Researcher: The target is replication factor A protein 3 from Poaceae: MDTSAPSPFVNGETLKTFLGRRVRTVVQVQHNEGGVLLGLSTDGHQLTIRGASGAPEPPHYIEVIGIADSSLSIRAESCTDFGENFDQ
The starting nanobody, numbered sequentially, is: EVQLVESGGGLVQAGGSLRLFCAASGFTVDDHTMSWLRQAPGKRREWVALIVVEGFIRYADSVKDRFTISRDNAKNTVSLQMNSLKPEDTAIYFCARPGGGGIWSYYDSNFYWGQGTQVTVSS

Folding the sequences together gives this model.
Amino acid sequence: MDTSAPSPFVNGETLKTFLGRRVRTVVQVQHNEGGVLLGLSTDGHQLTIRGASGAPEPPHYIEVIGIADSSLSIRAESCTDFGENFDQ
Amino acid sequence: EVQLVESGGGLVQAGGSLRLFCAASGFTVDDHTMSWLRQAPGKRREWVALIVVEGFIRYADSVKDRFTISRDNAKNTVSLQMNSLKPEDTAIYFCARPGGGGIWSYYDSNFYWGQGTQVTVSS
């Protein structure tokens, strides 16, 4: 299995140019309820991350790899929790 | 197979510098967040630095302005330049990549990492 397939890095501004593609981004968790996560992207836009059950509490930083399913949302496939001591 | 091999550690006097290297195989470093972590004797492994992509590099407060993470895509390596070293920087340093199990990876589990390289900073 090739789990290292390219995933372009996006922020809130650029997500819309990758609709339907696997993308990679970083958000700071703002809210997590019912398997839907709201996160603040590196450029200050709020993104919706779907399918991220078990997400950490705010204010953790996480990386999300998933499918861009709208201009402001991603269906998560893999997430990495960097913890709350991450500066920025 | 994903493998990470750290090198460049050693003994250095306080105020000195070292450069660590991480050779990666089984994946391309340009396509993944790469991290350095460290573990001092009797302490938990702590995050030191990460590089997600060009333009997104972050450091722990304790090493900010002294350490620099970088990558060399041609050699498929990640480096950590460590300047102004202090005795509290003494630790085993690990290069890490997220992955391994479930939808979630965490900084202290679900990472691929190597065997580490020892850095010892003497007074």

Modeller: All structures and effects on binding here are a prediction model's presumably reasonable guesses, not measurements.

Researcher: What do the binder substitutions p.Tyr59Leu, p.Ser105Asp and p.Phe111Trp do together?

Modeller: Predicted affinity falls, so the starting design remains the baseline. Binder Ser105 normally pairs its backbone with target Cys79 and Asp81, binder Phe111 meets target Thr80, and binder Tyr59 grazes target Asp87. The variant cannot be placed reliably, leaving the cause open.

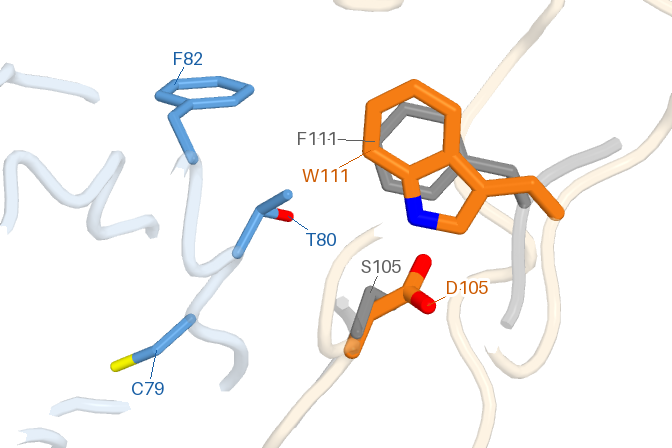
Binder p.Ser105Asp and p.Phe111Trp near target Cys79, Thr80 and Phe82, with old side chains gray, new ones orange and target residues blue. Dashes in these pictures mark polar contacts in a single prediction; the text counts only contacts that most of the models share.

Researcher: What about p.Asp31Phe, p.Gly55Glu and p.Ile103Met?

Modeller: Predicted affinity rises, and all three enter the baseline. In CDR1, Phe31 rests against target Pro6 and hydrogen-bonds through its backbone to target Arg24, both of which aspartate only brushes. In CDR3, Met103 keeps the backbone pairing with target Cys79 and extends contact from target Glu77 to Ser78. Binder Glu55 has no steady partner. Added packing may help, but this step isolates no substitution.

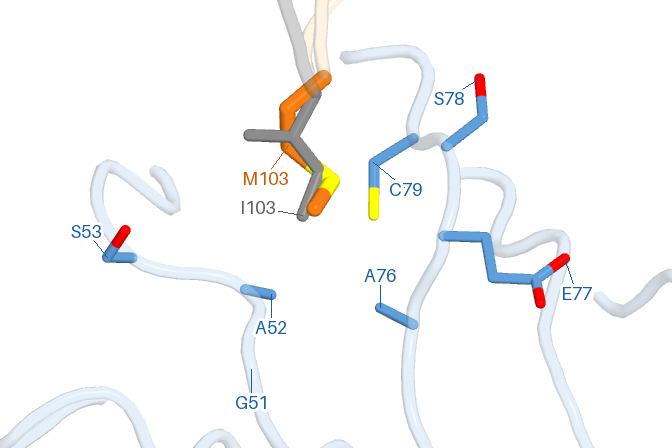
Binder p.Ile103Met near target Glu77, Ser78 and Cys79.

Researcher: And p.Tyr106Arg, in CDR3?

Modeller: Predicted affinity holds steady, and tyrosine stays. Both side chains lie against target Asp81. Arginine adds a salt bridge there and a hydrogen bond to the backbone of target Gly54, but binder Val52 loses target Phe82, possibly offsetting them.

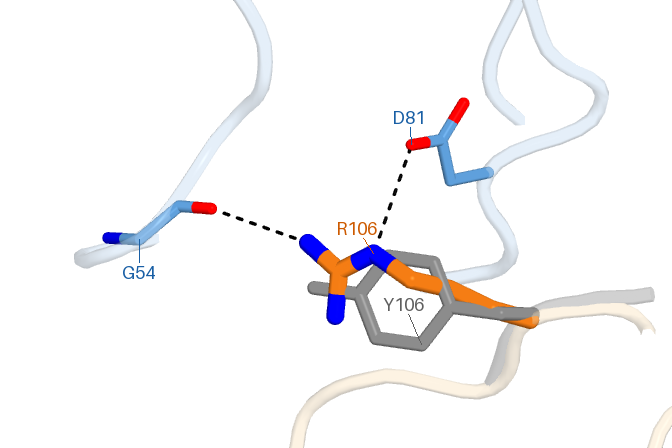
Binder p.Tyr106Arg near target Gly54 and Asp81.

Researcher: How do p.Gly26Arg, p.Phe31Val and p.Val53Leu fare?

Modeller: Predicted affinity falls, and none is kept. Binder position 26 still lacks a steady contact, and Val31 retains target Pro6 and Arg24. Binder Leu53 reaches target Arg24 as well as Phe9, while binder Val52 loses its backbone hydrogen bond to that arginine. Crowding by leucine is one possible cause.

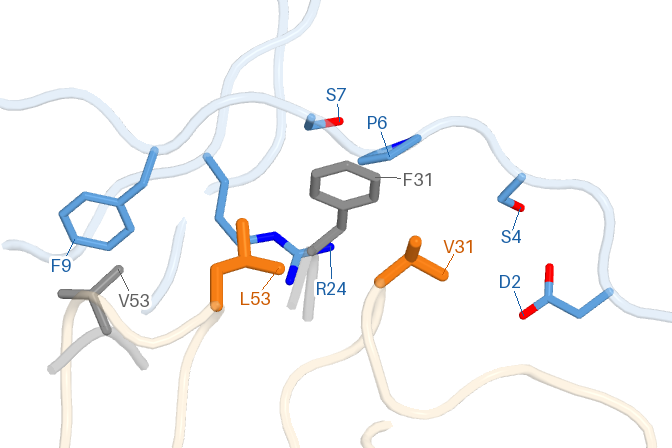
Binder p.Phe31Val and p.Val53Leu near target Pro6, Phe9 and Arg24.

Researcher: What comes of p.Phe31Ile, p.Phe56His and p.Ser105Phe?

Modeller: Predicted affinity falls sharply, so the baseline stands. These alter the binder residues facing target Pro6, the target's Val26, Thr42 and Tyr61 patch, and its Cys79 strand, respectively. Without a trustworthy model of the complex, blame cannot be divided.

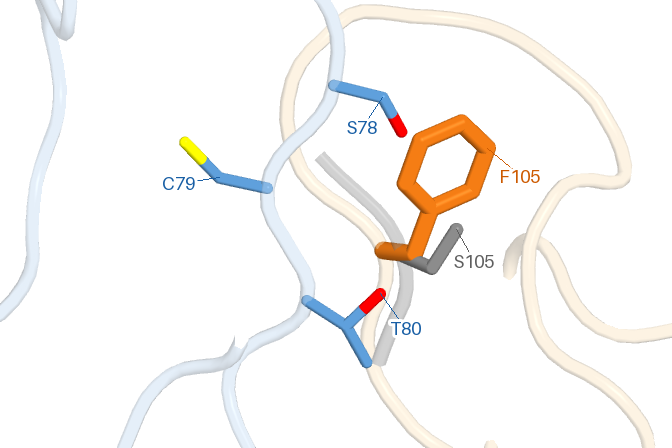
Binder p.Ser105Phe near target Ser78, Cys79 and Thr80.

Researcher: What does p.Thr28His do?

Modeller: It leaves predicted affinity about level and is not adopted. Neither residue at this CDR1 position touches the target consistently.

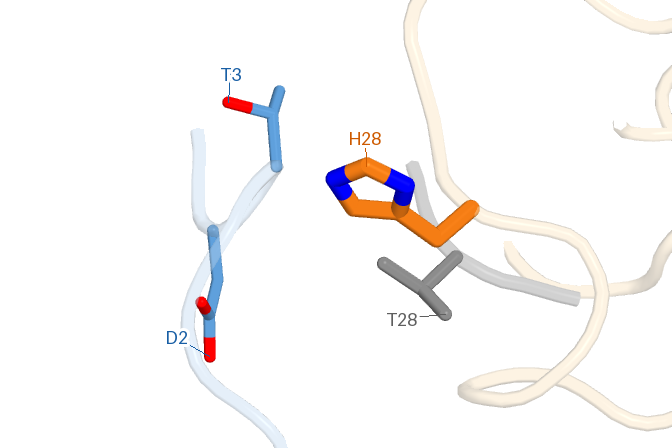
Binder p.Thr28His near target Asp2 and Thr3.

Researcher: And p.Tyr107Arg?

Modeller: Predicted affinity is essentially unchanged, as is the baseline. This CDR3 tyrosine only skims target Asp81 here, and arginine finds no stable partner, so little seems to be lost.

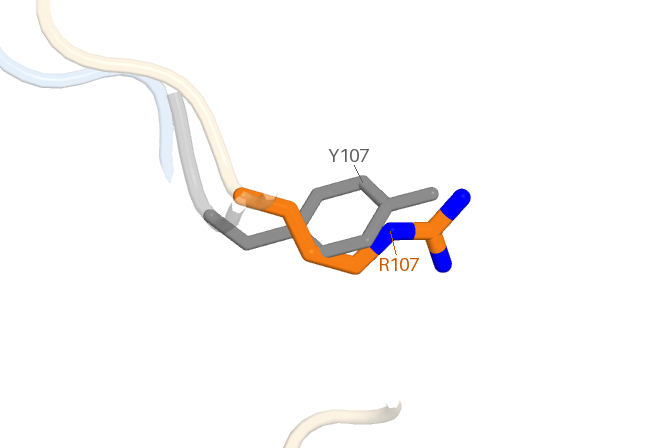
Binder p.Tyr107Arg, with no target residue close enough to draw.

Researcher: What happens with p.Val53Ser, in CDR2?

Modeller: Predicted affinity rises, making this the baseline. Serine, like valine, touches target Phe9. The gains lie nearby: binder Glu55 now meets target Phe9 and hydrogen-bonds to target Asn11, and binder Phe31 reaches target Pro8. A smaller side chain may let both loops settle closer, consistent with the earlier suspicion about leucine.

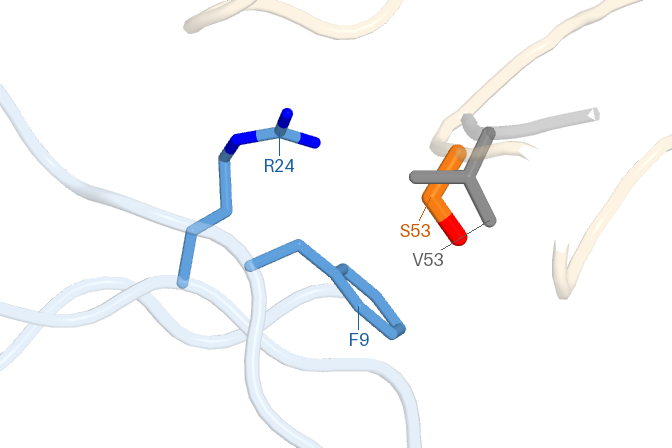
Binder p.Val53Ser near target Phe9 and Arg24.

Researcher: How about p.Tyr106Leu?

Modeller: There is a large fall in predicted affinity, so tyrosine stays. Leucine still contacts target Asp81, but binder Phe31 loses target Pro8. Since arginine is tolerated, a purely nonpolar side chain may suit that acidic neighbour poorly.

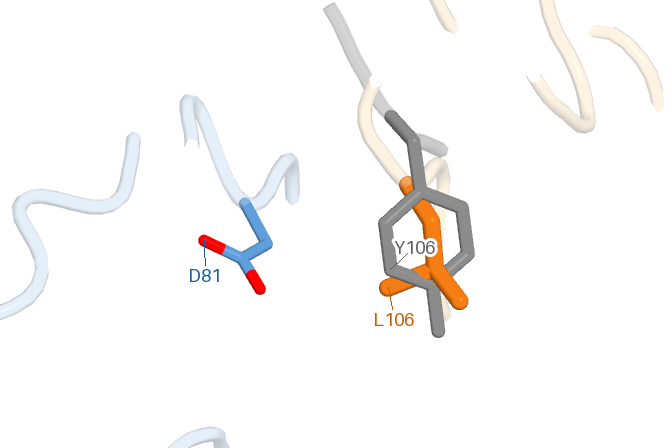
Binder p.Tyr106Leu near target Asp81.

Researcher: What follows from p.Thr28Asn, p.Val52Tyr and p.Arg58Leu?

Modeller: Predicted affinity falls steeply, and the set is dropped. Binder Val52 nestles among target Phe9, Val26 and Phe82; tyrosine engages target Arg24 but gives up the latter two. Binder Arg58 holds target Phe86 and Gln88, whereas leucine merely grazes target Tyr61. Binder position 28 remains unengaged. Either CDR2 change could be costly.

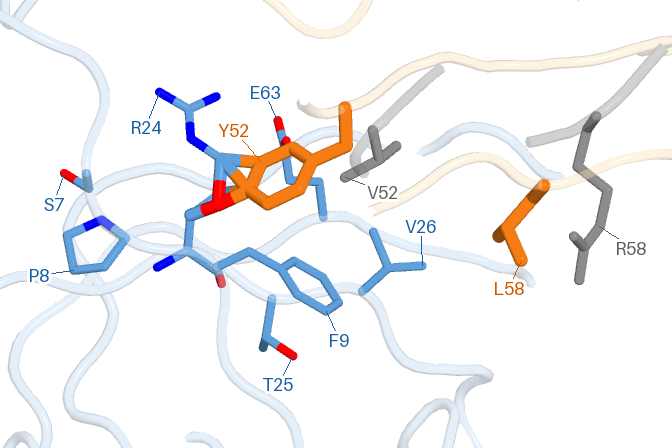
Binder p.Val52Tyr and p.Arg58Leu with target Phe9, Arg24 and Val26.

Researcher: And p.Arg58His alone?

Modeller: Predicted affinity falls a long way, so arginine remains. Histidine touches target Phe86 but loses the hydrogen bond to its backbone and the contact with target Gln88. Binder Glu55 also loses its hydrogen bonds to target Asn11 and Thr42. Arginine's reach probably helps anchor CDR2.

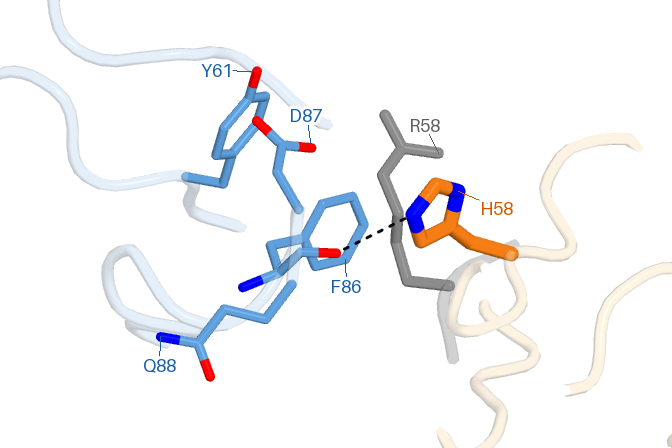
Binder p.Arg58His near target Phe86 and Gln88.

Researcher: What does the reversion p.Phe31Asp show?

Modeller: Predicted affinity falls, and phenylalanine is retained. Its ring spans target Pro6, Ser7 and Pro8, while aspartate keeps only Pro6 and the backbone hydrogen bond to target Arg24. This isolates a benefit of the ring in this baseline, plausibly because aromatic faces fit well against prolines.

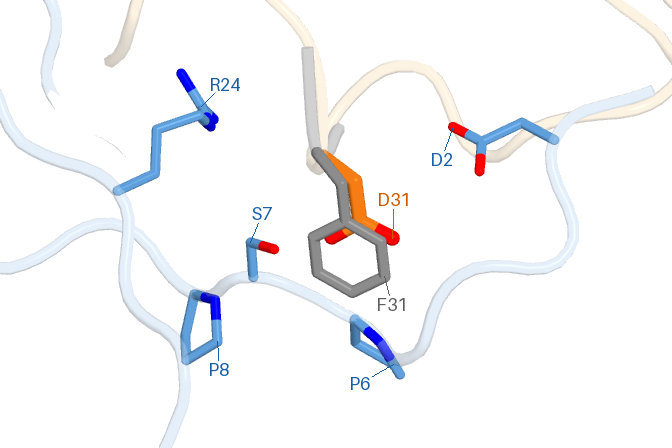
Binder p.Phe31Asp near target Pro6, Ser7, Pro8 and Arg24.

Researcher: What about p.Thr28Tyr?

Modeller: Predicted affinity falls, so threonine stays. Neither residue has a steady target contact. Binder Glu55 loses its hydrogen bond to target Asn11, but nothing local explains the result.

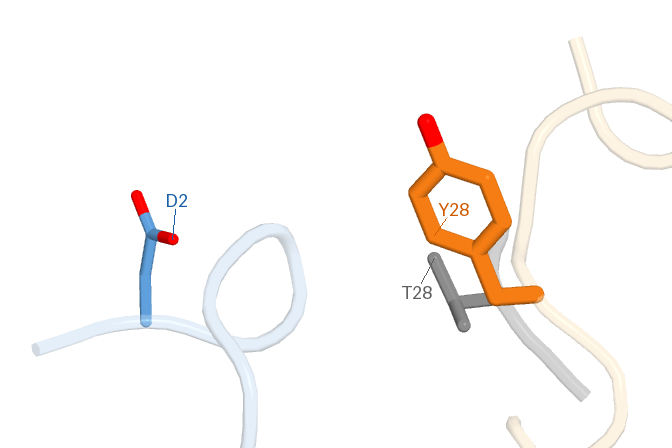
Binder p.Thr28Tyr near target Asp2.

Researcher: How does p.Tyr106Phe fare?

Modeller: Predicted affinity falls sharply, leaving the baseline in place. The ring still meets target Asp81, yet binder Phe31 loses target Pro8 and binder Arg58 loses its hydrogen bond to target Phe86. Only a hydroxyl is removed, suggesting that a polar tip, shared by tyrosine and arginine, matters, although no specific bond to the hydroxyl is evident.

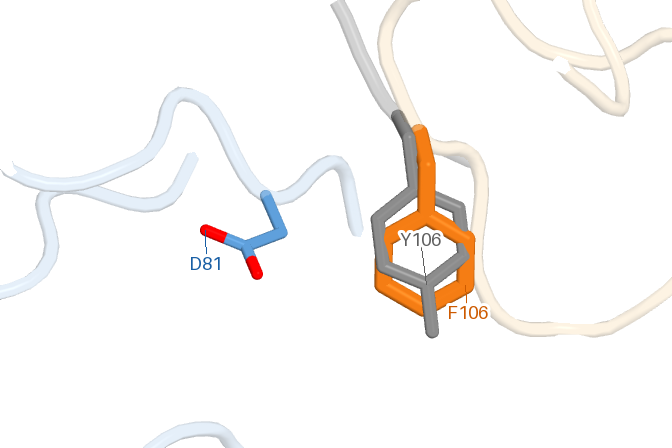
Binder p.Tyr106Phe near target Asp81.

Researcher: And p.Trp104Phe, in CDR3?

Modeller: This brings a fall in predicted affinity, so tryptophan is kept. Phenylalanine occupies the same pocket by target Ala55, Pro56, Ile62 and Cys79, but loses target Thr80. Lacking the indole NH, it also cannot hydrogen-bond to the backbone of target Ser53, a likely cost.

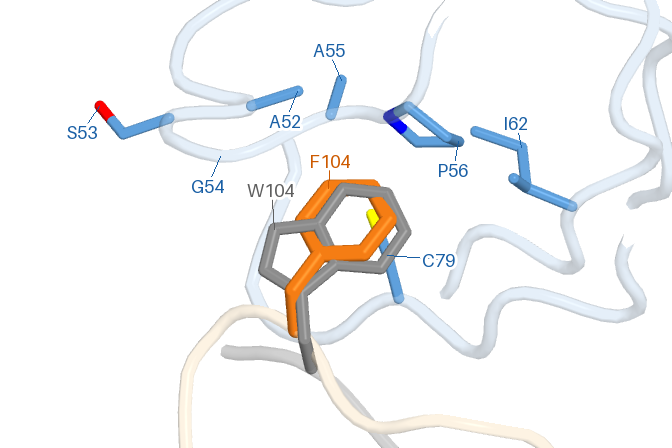
Binder p.Trp104Phe near target Ser53, Pro56 and Ile62.

Researcher: What does p.Pro98Thr do?

Modeller: Predicted affinity rises, and threonine joins the baseline. Both residues, at the base of CDR3, only brush target Thr80, and binder Arg58 loses its hydrogen bond to the backbone of target Phe86. The contacts do not explain the gain; relaxing proline's backbone constraint is a possibility.

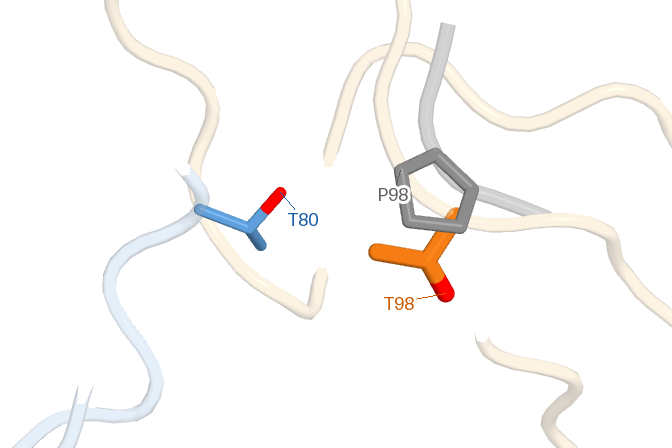
Binder p.Pro98Thr near target Thr80.

Researcher: What about p.His32Gln, p.Phe56Met and p.Tyr106Asn?

Modeller: Predicted affinity falls heavily, and none carries forward. Binder position 32 stays peripheral. Binder Met56 trades target Tyr61 and Phe82 for Phe9 and Phe86, while binder Asn106, polar but short, hardly reaches target Asp81. Binder Trp47 also loses target Phe86. Several changes could contribute.

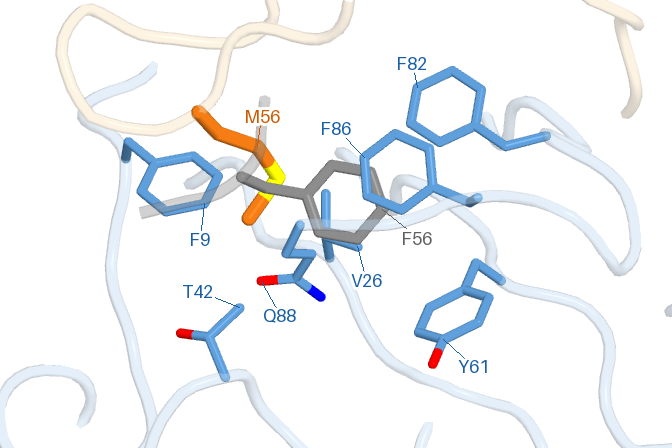
Binder p.Phe56Met near target Val26, Thr42, Tyr61 and Phe82.

Researcher: And p.Phe31Arg, p.Ser53Thr and p.Ser105Val?

Modeller: Predicted affinity falls far below the baseline, which stands. The replaced binder residues contact the target's Pro6 to Pro8 stretch, Phe9 and the Cys79 strand, respectively. No dependable binding arrangement emerges, so the new contacts are unknown.

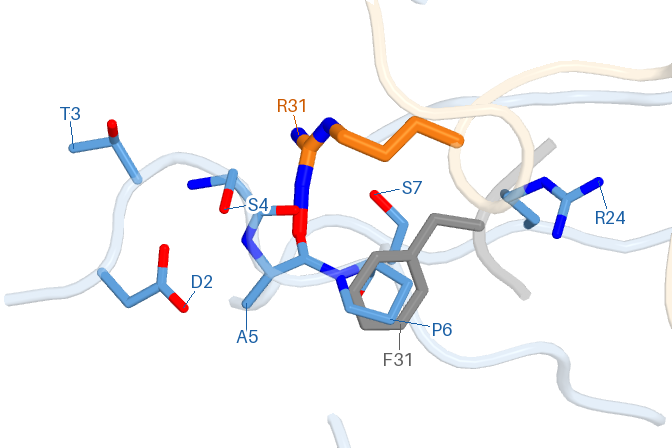
Binder p.Phe31Arg near target Pro6, Ser7 and Arg24.

Researcher: Which design is best overall?

Modeller: The one carrying p.Asp31Phe, p.Val53Ser, p.Gly55Glu, p.Pro98Thr and p.Ile103Met. Its predicted affinity is far above the starting design's, with moderate confidence in the interface. Its sequence is: EVQLVESGGGLVQAGGSLRLFCAASGFTVDFHTMSWLRQAPGKRREWVALIVSEEFIRYADSVKDRFTISRDNAKNTVSLQMNSLKPEDTAIYFCARTGGGGMWSYYDSNFYWGQGTQVTVSS

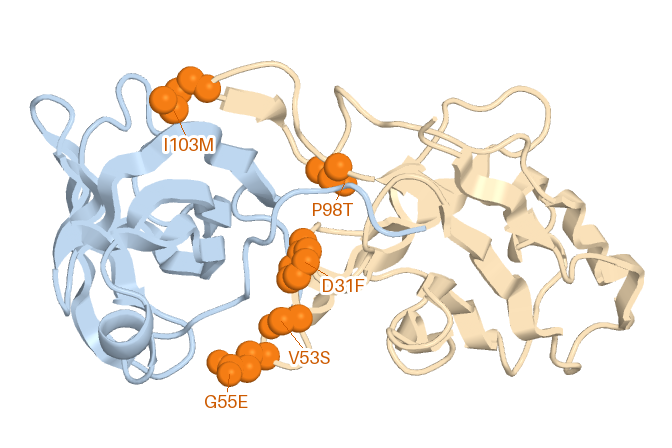
The final complex, with the target pale blue, the binder pale orange and side chains that differ from the start as orange spheres.

Researcher: What does this target want from a binder?

Modeller: The predictions favor a CDR3 whose backbone pairs with target Cys79 and Asp81, with binder Trp104 filling the adjacent pocket and donating a hydrogen bond. They prefer a long, polar-tipped side chain at binder position 106, threonine over proline at 98, and an aromatic ring at 31 against the target's prolines.

In CDR2, they favor compact Val52 and aromatic Phe56 against target Val26 and Phe82, and a small serine at binder position 53. Binder Glu55 supplies hydrogen bonds to target Asn11 and Thr42, and binder Arg58 reaches target Phe86 and Gln88.

They disfavor nonpolar replacements at binder position 106 and shorter side chains at 58 or 104. Replacing binder Val52, Phe56 or Ser105 also looks risky, though that evidence comes only from combined substitutions.